Redesigning a small helical binder for the bacterial kinase RsbW

The target is RsbW, a serine/threonine-protein kinase from Puniceibacterium, and the sequence shown may be a single domain of it.

Target sequence: MSDVPVFSHSLHATQDAVRATLVQAVAALSDTDISREQTGLTELVLAEVLNNIVEHAYAGRQDGQISLQVTRTGRMLRLDIRDQGTALLGERLPPARAVNLDVPRDELPEGGFGWYLIHRLAHQVEYRRSGADNHLAIRLDLDTLQ

Starting binder sequence: SEKAKQALAFLKHQMKRAKEIKEKYPDEEYIVKVYKEVKKAVEADDTDNADRLAMDYIKVKVKAIQLQ

Co-folded model of the target and the binder:
Amino acid sequence: MSDVPVFSHSLHATQDAVRATLVQAVAALSDTDISREQTGLTELVLAEVLNNIVEHAYAGRQDGQISLQVTRTGRMLRLDIRDQGTALLGERLPPARAVNLDVPRDELPEGGFGWYLIHRLAHQVEYRRSGADNHLAIRLDLDTLQ
Amino acid sequence: SEKAKQALAFLKHQMKRAKEIKEKYPDEEYIVKVYKEVKKAVEADDTDNADRLAMDYIKVKVKAIQLQ
């Protein structure tokens, strides 16, 4: 089964750009067989991720850029978000599963990134820091996304 | 528990964001109510209730987005 591009956009790290990007992403998702509820949950995940990058990774820097790619493979929706902001080095290592955060002990993910929402809704979450680049990959299983 | 504490932190952040953008639905008053209920569940070590309350908020938020 091949990857199908759904939506791709680069944006400045501003709240206005995030809002505009989310409108476009929702429109692209609505033009598929993804349900309205699944589209809404996907939008909420994207909003949390993008807003947190603006608020924390770039923290008021106006020259920051964010890259968003949304691809689909069968019933799996993949969200790839890239930025060159501050790394998530203060977080515990991402768990192998995105659904449950019980693995981290006393070190909670920072609430500003919304790990609860992401891990509660996502099938899989991967984060990689490579040089100056942050890459967050989120997989949503459309058959279990509630 | 860790999950319950994460749910509480998530709601605290949602409350701050709602205040900043003057979100109409769910409004700040509703989010504050949910935050207080989740805080009580965390204090009682009632992880399942904390998660349920946070998911109720998420479902309300999704419906609000879809009505716009």

Every structure and every verdict below is a computer model's opinion of the interface; nothing here has been measured in a lab.

What happens when two positions on the binder's helix 1 change together, as p.Gln6Leu/p.Ala9Gln? Predicted affinity increases, and this candidate becomes the incumbent. The binder's Gln6 touches Leu108 and Tyr116 of the target, while Leu6 keeps only Tyr116. Ala9 brushes Gly111, and Gln9 finds no lasting partner. A greasy side chain probably suits the aromatic Tyr116 better than a polar one, though the two mutations are not tested apart.

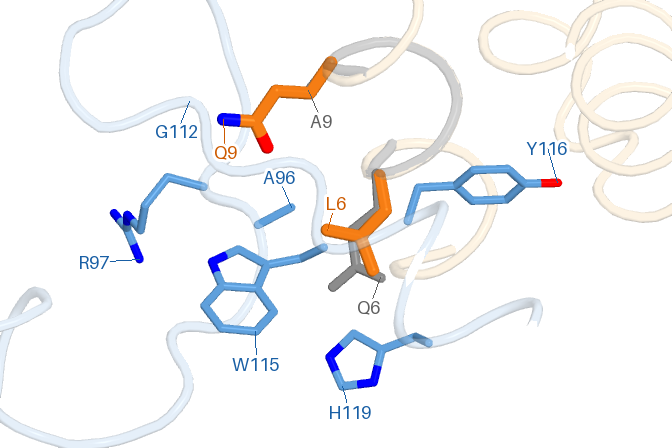
Close-up of p.Gln6Leu/p.Ala9Gln near target residues Arg97 and Tyr116, with the old side chains in gray, the new ones in orange and the target's residues in blue. Each close-up shows one of several predicted models, with close polar atoms joined by dashes; only those that persist from model to model count as bonds in the text.

Can the binder take p.Lys12Phe on helix 1 along with p.Met55Gly/p.Ile58Val/p.Lys61Tyr on helix 3? Predicted affinity decreases sharply, so the incumbent stays. In the incumbent, Met55 lies against the target's Arg120 and Leu121, Ile58 against Tyr116 and Leu117, and Lys61 against Leu44; Lys12 touches nothing. The model cannot place the new candidate reliably, so its contacts can't be read. Glycine has no side chain to replace Met55's contacts, which may be part of the loss.

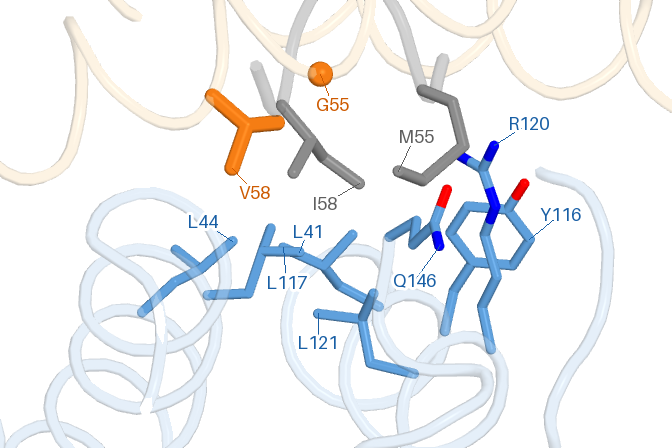
Close-up of p.Met55Gly and p.Ile58Val beside target residues Leu117, Arg120 and Leu121.

What do p.Lys3Asn on helix 1 and p.Lys61Met on helix 3 do? Predicted affinity again decreases sharply, and the incumbent is kept. The binder's Lys3 sits close to the target's Arg120, two positive charges together, and Lys61 rests on Leu44. Removing a like charge and adding a greasy side chain beside a leucine both sound helpful, yet the model loses its firm placement of the binder. The contacts don't explain why.

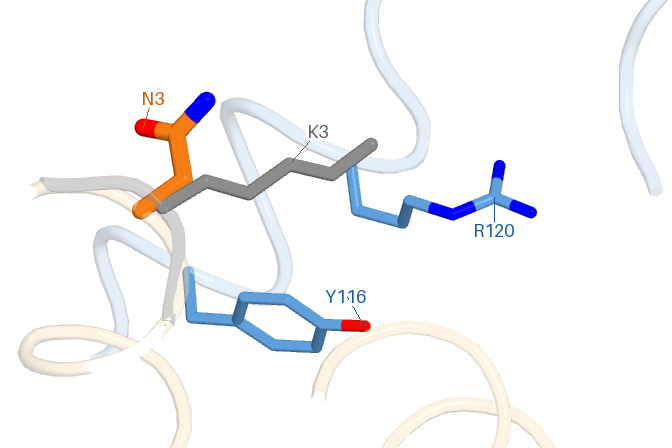
Close-up of p.Lys3Asn near target residues Tyr116 and Arg120, with the variant laid onto the earlier design's pose.

How does p.Arg17Lys on helix 1 fare with p.Lys61Leu/p.Ile65Arg on helix 3? Predicted affinity increases, and all three mutations are carried forward. Arg17 gives up salt bridges with the target's Glu48 and Glu55, and Lys17 makes no contact in their place. Leu61 still rests on Leu44. Ile65 only grazed Glu43 and Leu44, whereas Arg65 forms a salt bridge with Glu43 and lies along Leu44. The binder also shifts, bringing Met55 and Lys59 to the target's Gln146. The new pairing of opposite charges at Glu43 may well help, but the credit is shared.

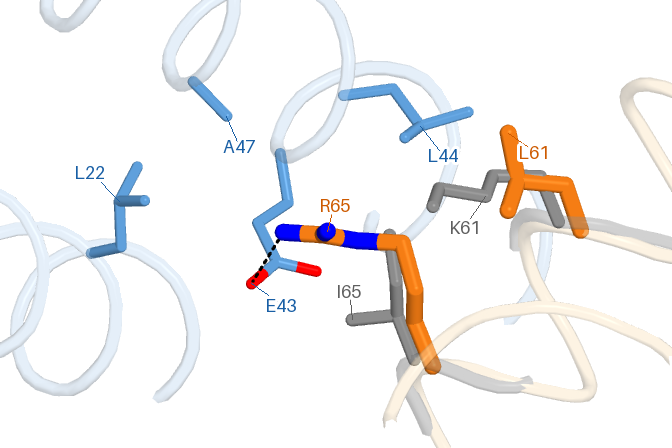
Close-up of p.Lys61Leu and p.Ile65Arg beside target residues Glu43 and Leu44.

Would p.Glu2Trp on helix 1 and p.Leu61Ile/p.Val62Ala/p.Arg65Tyr on helix 3 suit the same surface? Predicted affinity decreases by a wide margin, leaving the incumbent in place. Before the change, Glu2 touches the target's Leu101, Leu61 meets Leu44, Val62 covers Gly40, Leu41 and Leu44, and Arg65 holds Glu43. Afterwards the model offers no dependable placement. Tyrosine carries no charge to answer Glu43, a likely cost, although any of the four could contribute.

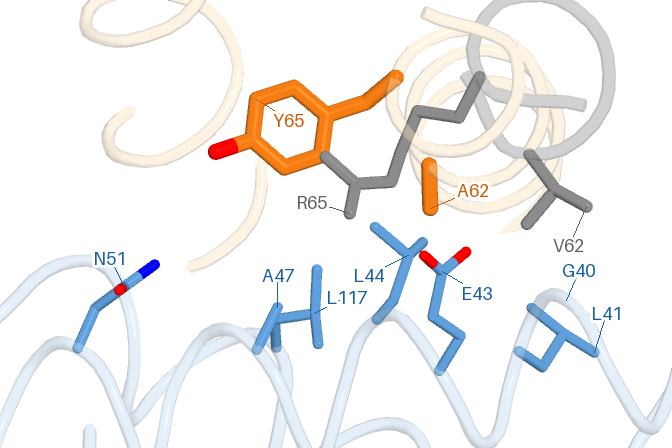
Close-up of p.Val62Ala and p.Arg65Tyr near target residues Gly40, Glu43 and Leu44, with the variant laid onto the earlier design's pose.

What if Gln9 turns greasy and Asp51, on helix 3, grows longer, as p.Gln9Met/p.Asp51Glu? Predicted affinity decreases steeply, and the incumbent holds. Met9 swaps the target's Leu108 for Leu101. Asp51 has a salt bridge with Arg120, but Glu51 merely grazes Tyr116. Elsewhere Phe10 gains Phe113, while Leu6 loses Tyr116 and Glu2 loses Leu101. Glutamate has the same charge as aspartate but is longer, and the lost salt bridge suggests that the extra length fits poorly here.

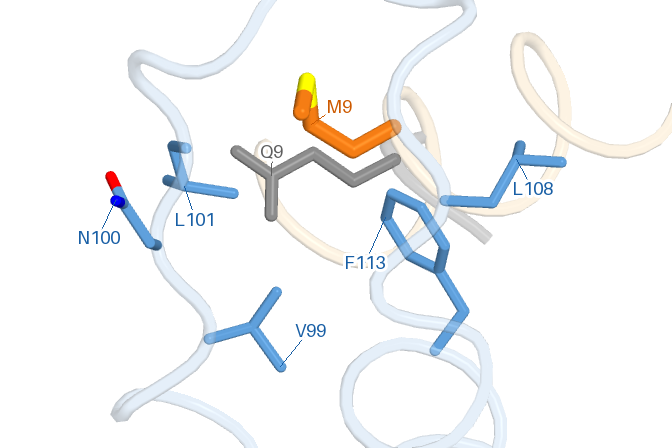
Close-up of p.Gln9Met near target residues Leu101, Leu108 and Phe113.

Does p.Lys12Arg on helix 1 combine well with p.Val62Ala on helix 3 and p.Gln68Asp in the tail? Predicted affinity decreases, and the incumbent remains. Lys12 is idle, while Arg12 hydrogen-bonds to the backbone of the target's Leu101 and Val103 and touches Arg105 and Leu108. Ala62 keeps all of Val62's neighbors, and residue 68 touches nothing either way. Gln9 drops Leu108 for a hydrogen bond to the backbone of Val99, and Met55 loses Gln146. With so many contacts gained, the contact list does not account for the fall.

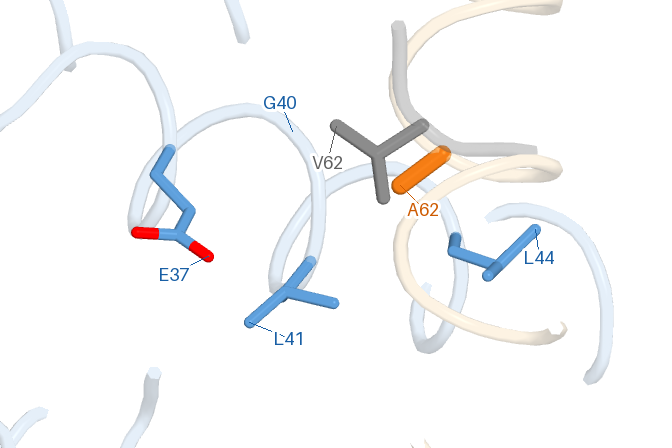
Close-up of p.Val62Ala against target residues Gly40, Leu41 and Leu44.

What if the arginine and alanine come instead with a charge reversal near the start of helix 1, as p.Lys3Glu/p.Lys12Arg/p.Val62Ala? Predicted affinity decreases here too, and the incumbent is unchanged. Glu3 grazes the target's Tyr116 just as Lys3 does, and forms no salt bridge with nearby Arg120. Arg12 finds no partner this time. Ala62 keeps Gly40 and Leu44 but lets go of Leu41, as a smaller side chain might. Glu2, Gln9 and Met55 each lose a contact as well, so no single cause stands out.

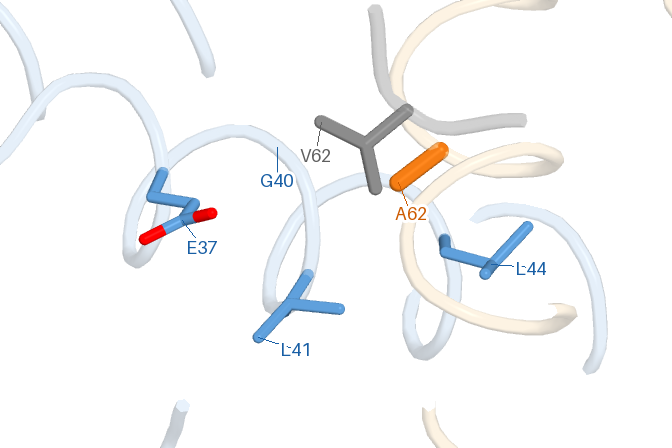
Close-up of p.Val62Ala, from the candidate that also carries p.Lys3Glu, beside target residues Gly40, Leu41 and Leu44.

Is there room for a larger ring in p.Leu6Phe/p.Tyr30Glu/p.Ile58Val/p.Gln66Glu? Predicted affinity decreases, and the incumbent stays. Phe6 reaches more of the target than Leu6 did, touching Arg97, Val99 and Phe113 as well as Tyr116. Residue 30, on helix 2, is away from the interface. Val58 makes only light contacts, as Ile58 did. Gln66, near the end of helix 3, hydrogen-bonds to Arg36, but Glu66 just leans on it, and Leu61 lets go of Leu44. Those losses may outweigh what the ring gains.

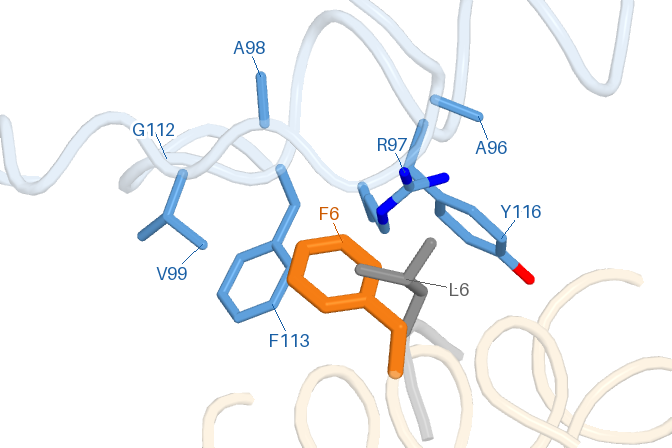
Close-up of p.Leu6Phe among target residues Arg97, Val99, Phe113 and Tyr116.

What comes of p.Gln9Arg/p.Phe10Tyr on helix 1, p.Glu28Asp in a loop and p.Ala54Val on helix 3? Predicted affinity increases, and the four mutations define a new incumbent. Arg9 hydrogen-bonds to the backbone of the target's Asn100 and touches Leu101, in place of Gln9's contact with Leu108. Tyr10 keeps Tyr116 and trades Leu117 for Phe113. Residue 28 touches nothing, and Val54 stays on Tyr116. Lys59 also gains a salt bridge with Glu37. Valine offers Tyr116 more greasy surface than alanine, a plausible share of the gain.

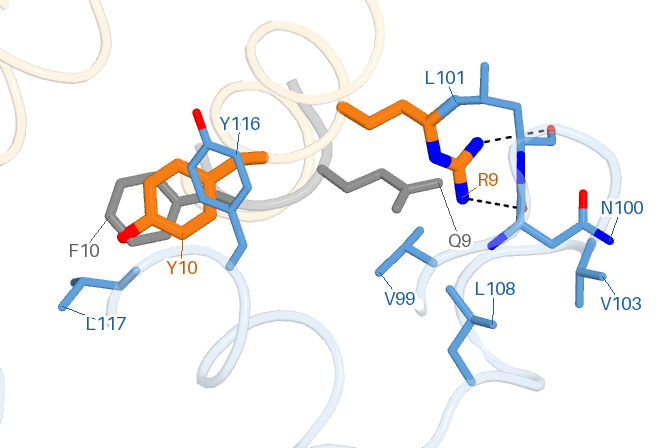
Close-up of p.Gln9Arg and p.Phe10Tyr near target residues Asn100, Leu101 and Tyr116.

Can larger or different side chains fit in p.Ala7Met/p.Lys12Gln/p.Gln66Tyr? Predicted affinity decreases drastically, and the incumbent stands. Ala7, on helix 1, just grazes the target's Tyr116; Lys12 is idle; Gln66 hydrogen-bonds to Arg36. The altered binder has no trustworthy placement. Methionine is much bulkier than alanine and may crowd helix 1 against the target, but losing Gln66 could matter as much.

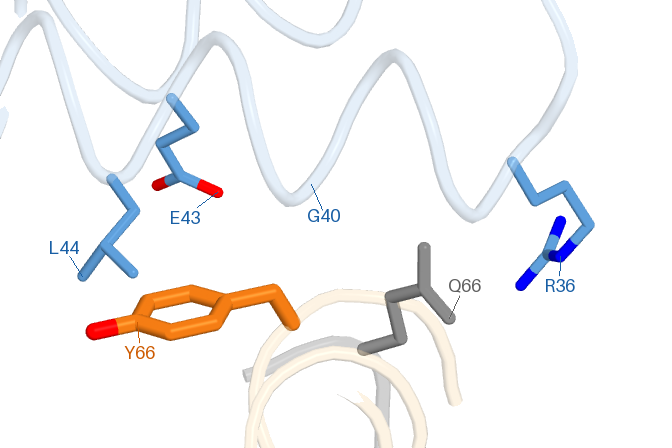
Close-up of p.Gln66Tyr near target residues Arg36, Gly40 and Glu43.

How much changes with three conservative swaps, p.Lys5Arg/p.Leu6Ile/p.Asp51Asn? Predicted affinity holds about level, so the incumbent is retained. Arg5 loses Lys5's faint touch on the target's Leu101. Ile6 keeps both Arg97 and Tyr116. Asn51 has no charge for a salt bridge with Arg120, though the binder's backbone there hydrogen-bonds to that arginine instead. Leucine and isoleucine are alike in size and greasiness, which fits the steady contacts at position 6.

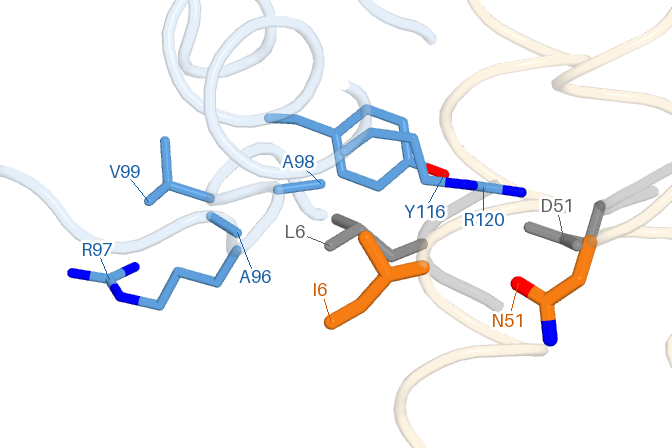
Close-up of p.Leu6Ile and p.Asp51Asn near target residues Arg97, Tyr116 and Arg120.

Do the long arginine and the tyrosine hydroxyl matter, as tested by p.Arg9Ala/p.Tyr10Phe? Predicted affinity is essentially unchanged, and the incumbent keeps its place. Ala9 gives up the hydrogen bond to the backbone of the target's Asn100 and settles on Phe113. Phe10 touches the same Phe113 and Tyr116 as Tyr10. Glu2 picks up a salt bridge with Arg97, which may offset what Arg9 loses. At position 10, the aromatic ring seems to count for more than the hydroxyl.

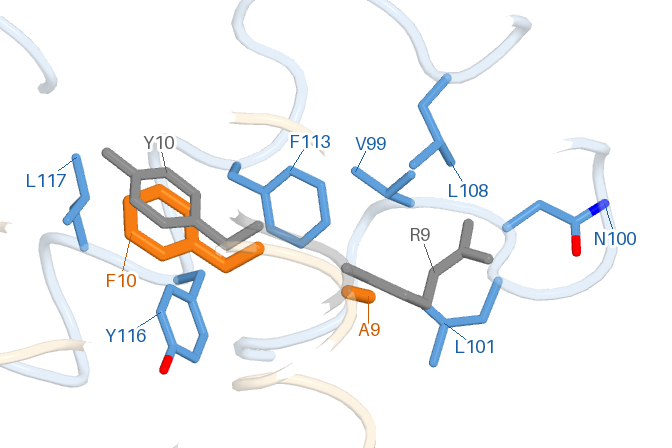
Close-up of p.Arg9Ala and p.Tyr10Phe near target residues Asn100, Phe113 and Tyr116.

What if position 9 returns to glutamine while position 62 shrinks, as p.Arg9Gln/p.Val62Ala? Predicted affinity increases, and this pair joins the incumbent. Gln9 now hydrogen-bonds to the target's Arg97 and rests on Phe113. Ala62 keeps Gly40 and Leu44 without Leu41. His13 gains a hydrogen bond to the backbone of Glu110, and Ile58 reaches Leu117. The polar link to Arg97 is a reasonable source of the gain. The alanine also sat in three candidates that fell, so its value appears to depend on its companions.

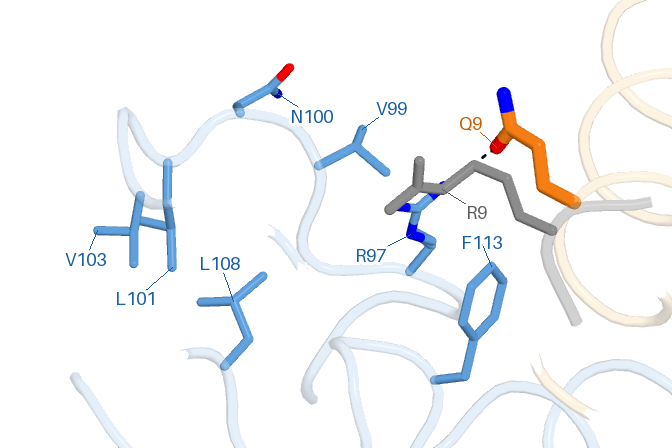
Close-up of p.Arg9Gln near target residues Arg97, Asn100 and Phe113.

Is there space for p.Ala7Leu on helix 1 with p.Ile58Val on helix 3? Predicted affinity decreases heavily, and the incumbent is untouched. Ala7 grazes the target's Tyr116, and Ile58 lies against Leu117 and Leu121. No reliable placement survives the change. Leucine's added bulk may be unwelcome where alanine has only light contact, while valine gives up some of isoleucine's greasy surface; the pair cannot be separated.

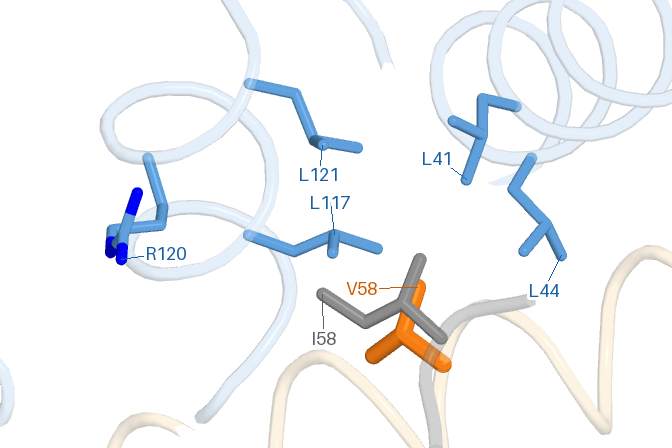
Close-up of p.Ile58Val beside target residues Leu117 and Leu121.

What do an aromatic ring and two charge reversals do in p.Ala7Phe/p.Asp51Arg/p.Arg65Glu? Predicted affinity decreases very strongly, and the incumbent remains. Asp51 and Arg65 hold salt bridges with the target's Arg120 and Glu43. Their replacements would set arginine against arginine and glutamate against glutamate, so repulsion is a likely factor. The model no longer settles on a placement, and Phe7's bulk may add to the trouble.

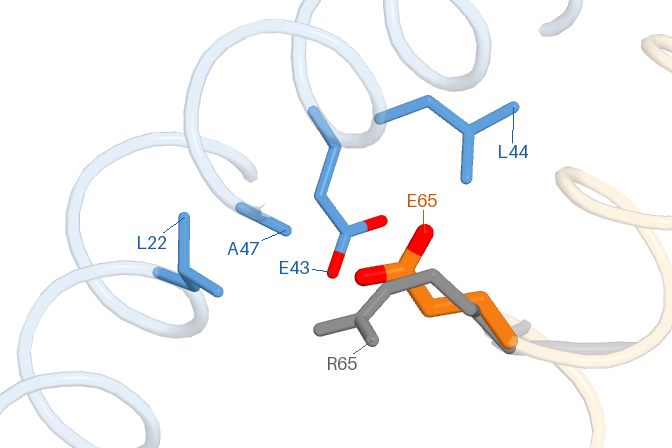
Close-up of p.Arg65Glu near target residues Glu43 and Leu44, with the variant laid onto the earlier design's pose.

And what if polar and greasy side chains trade places, in p.Leu6Gln/p.Gln9Tyr/p.Asp51Leu/p.Ile58Tyr? Predicted affinity decreases severely, and the incumbent stays. Leu6 rests on the target's Arg97 and Tyr116, Gln9 bonds to Arg97, Asp51 pairs with Arg120, and Ile58 covers Leu117 and Leu121. None of this can be traced in the new candidate, whose placement is unreliable. Leu51 has no charge for Arg120, one probable cost among several.

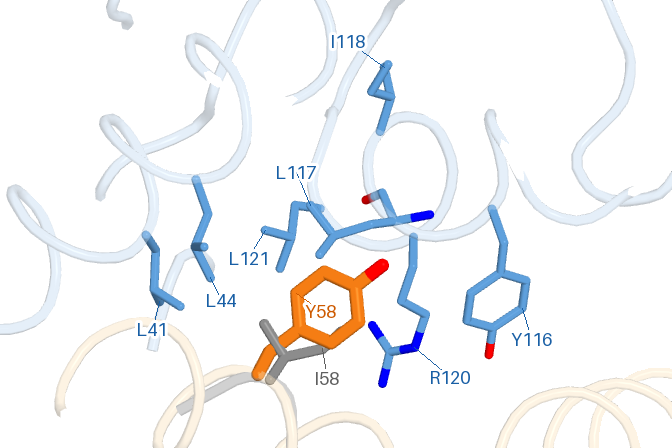
Close-up of p.Ile58Tyr near target residues Leu117 and Leu121, with the variant laid onto the earlier design's pose.

The best design overall is therefore the incumbent that gained p.Arg9Gln/p.Val62Ala, and its predicted affinity is far above that of the starting binder.

Final binder sequence: SEKAKLALQYLKHQMKKAKEIKEKYPDDEYIVKVYKEVKKAVEADDTDNADRLVMDYIKVLAKARQLQ

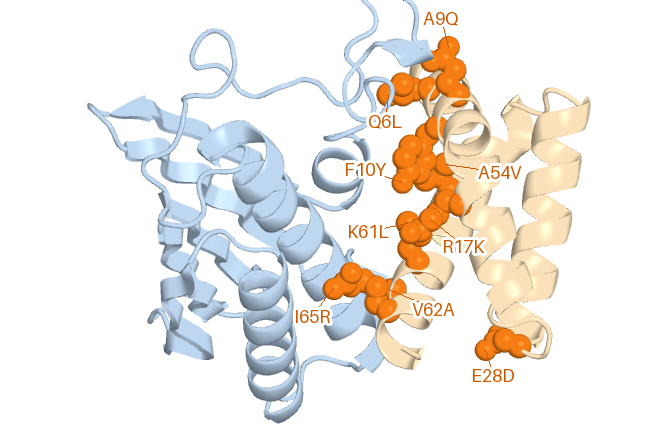
The whole final complex, with the target in pale blue, the binder in pale orange and the side chains that differ from the start as orange spheres.

What does this target want from a binder? The predictions favor two helices, 1 and 3, that set greasy side chains on its leucines and Tyr116 and place charges opposite its own.

On helix 1, position 6 favors a medium greasy side chain: leucine serves well and isoleucine about equally, while candidates with phenylalanine or glutamine fall. Position 10 wants an aromatic ring, tyrosine or phenylalanine, against Phe113 and Tyr116. Position 9 is more tolerant, and glutamine does best alongside Tyr10. Position 7 seems to need small alanine, since every candidate with a bulkier residue there drops sharply, though never as a lone mutation.

On helix 3, Asp51 suits Arg120. Asparagine is tolerated in one mixed candidate, but glutamate, arginine and leucine all appear in steep losses. Val54 suits Tyr116, and Met55 and Ile58 cover Leu117, Arg120 and Leu121; each candidate that alters Ile58 loses ground. Leu61 fits Leu44, Arg65 answers Glu43, and Gln66 serves Arg36 better than glutamate or tyrosine appears to. Alanine at 62 works in the final setting, but not in every earlier one.

What to avoid is like charge facing Arg120 or Glu43, extra bulk at position 7, and trimming the greasy contacts of helix 3. Position 3 is a caution: Lys3 lies near Arg120, yet both candidates that replace it fare worse, for reasons the contacts don't show. Most mutations arrived in groups, so these are leanings to test one at a time, not settled rules.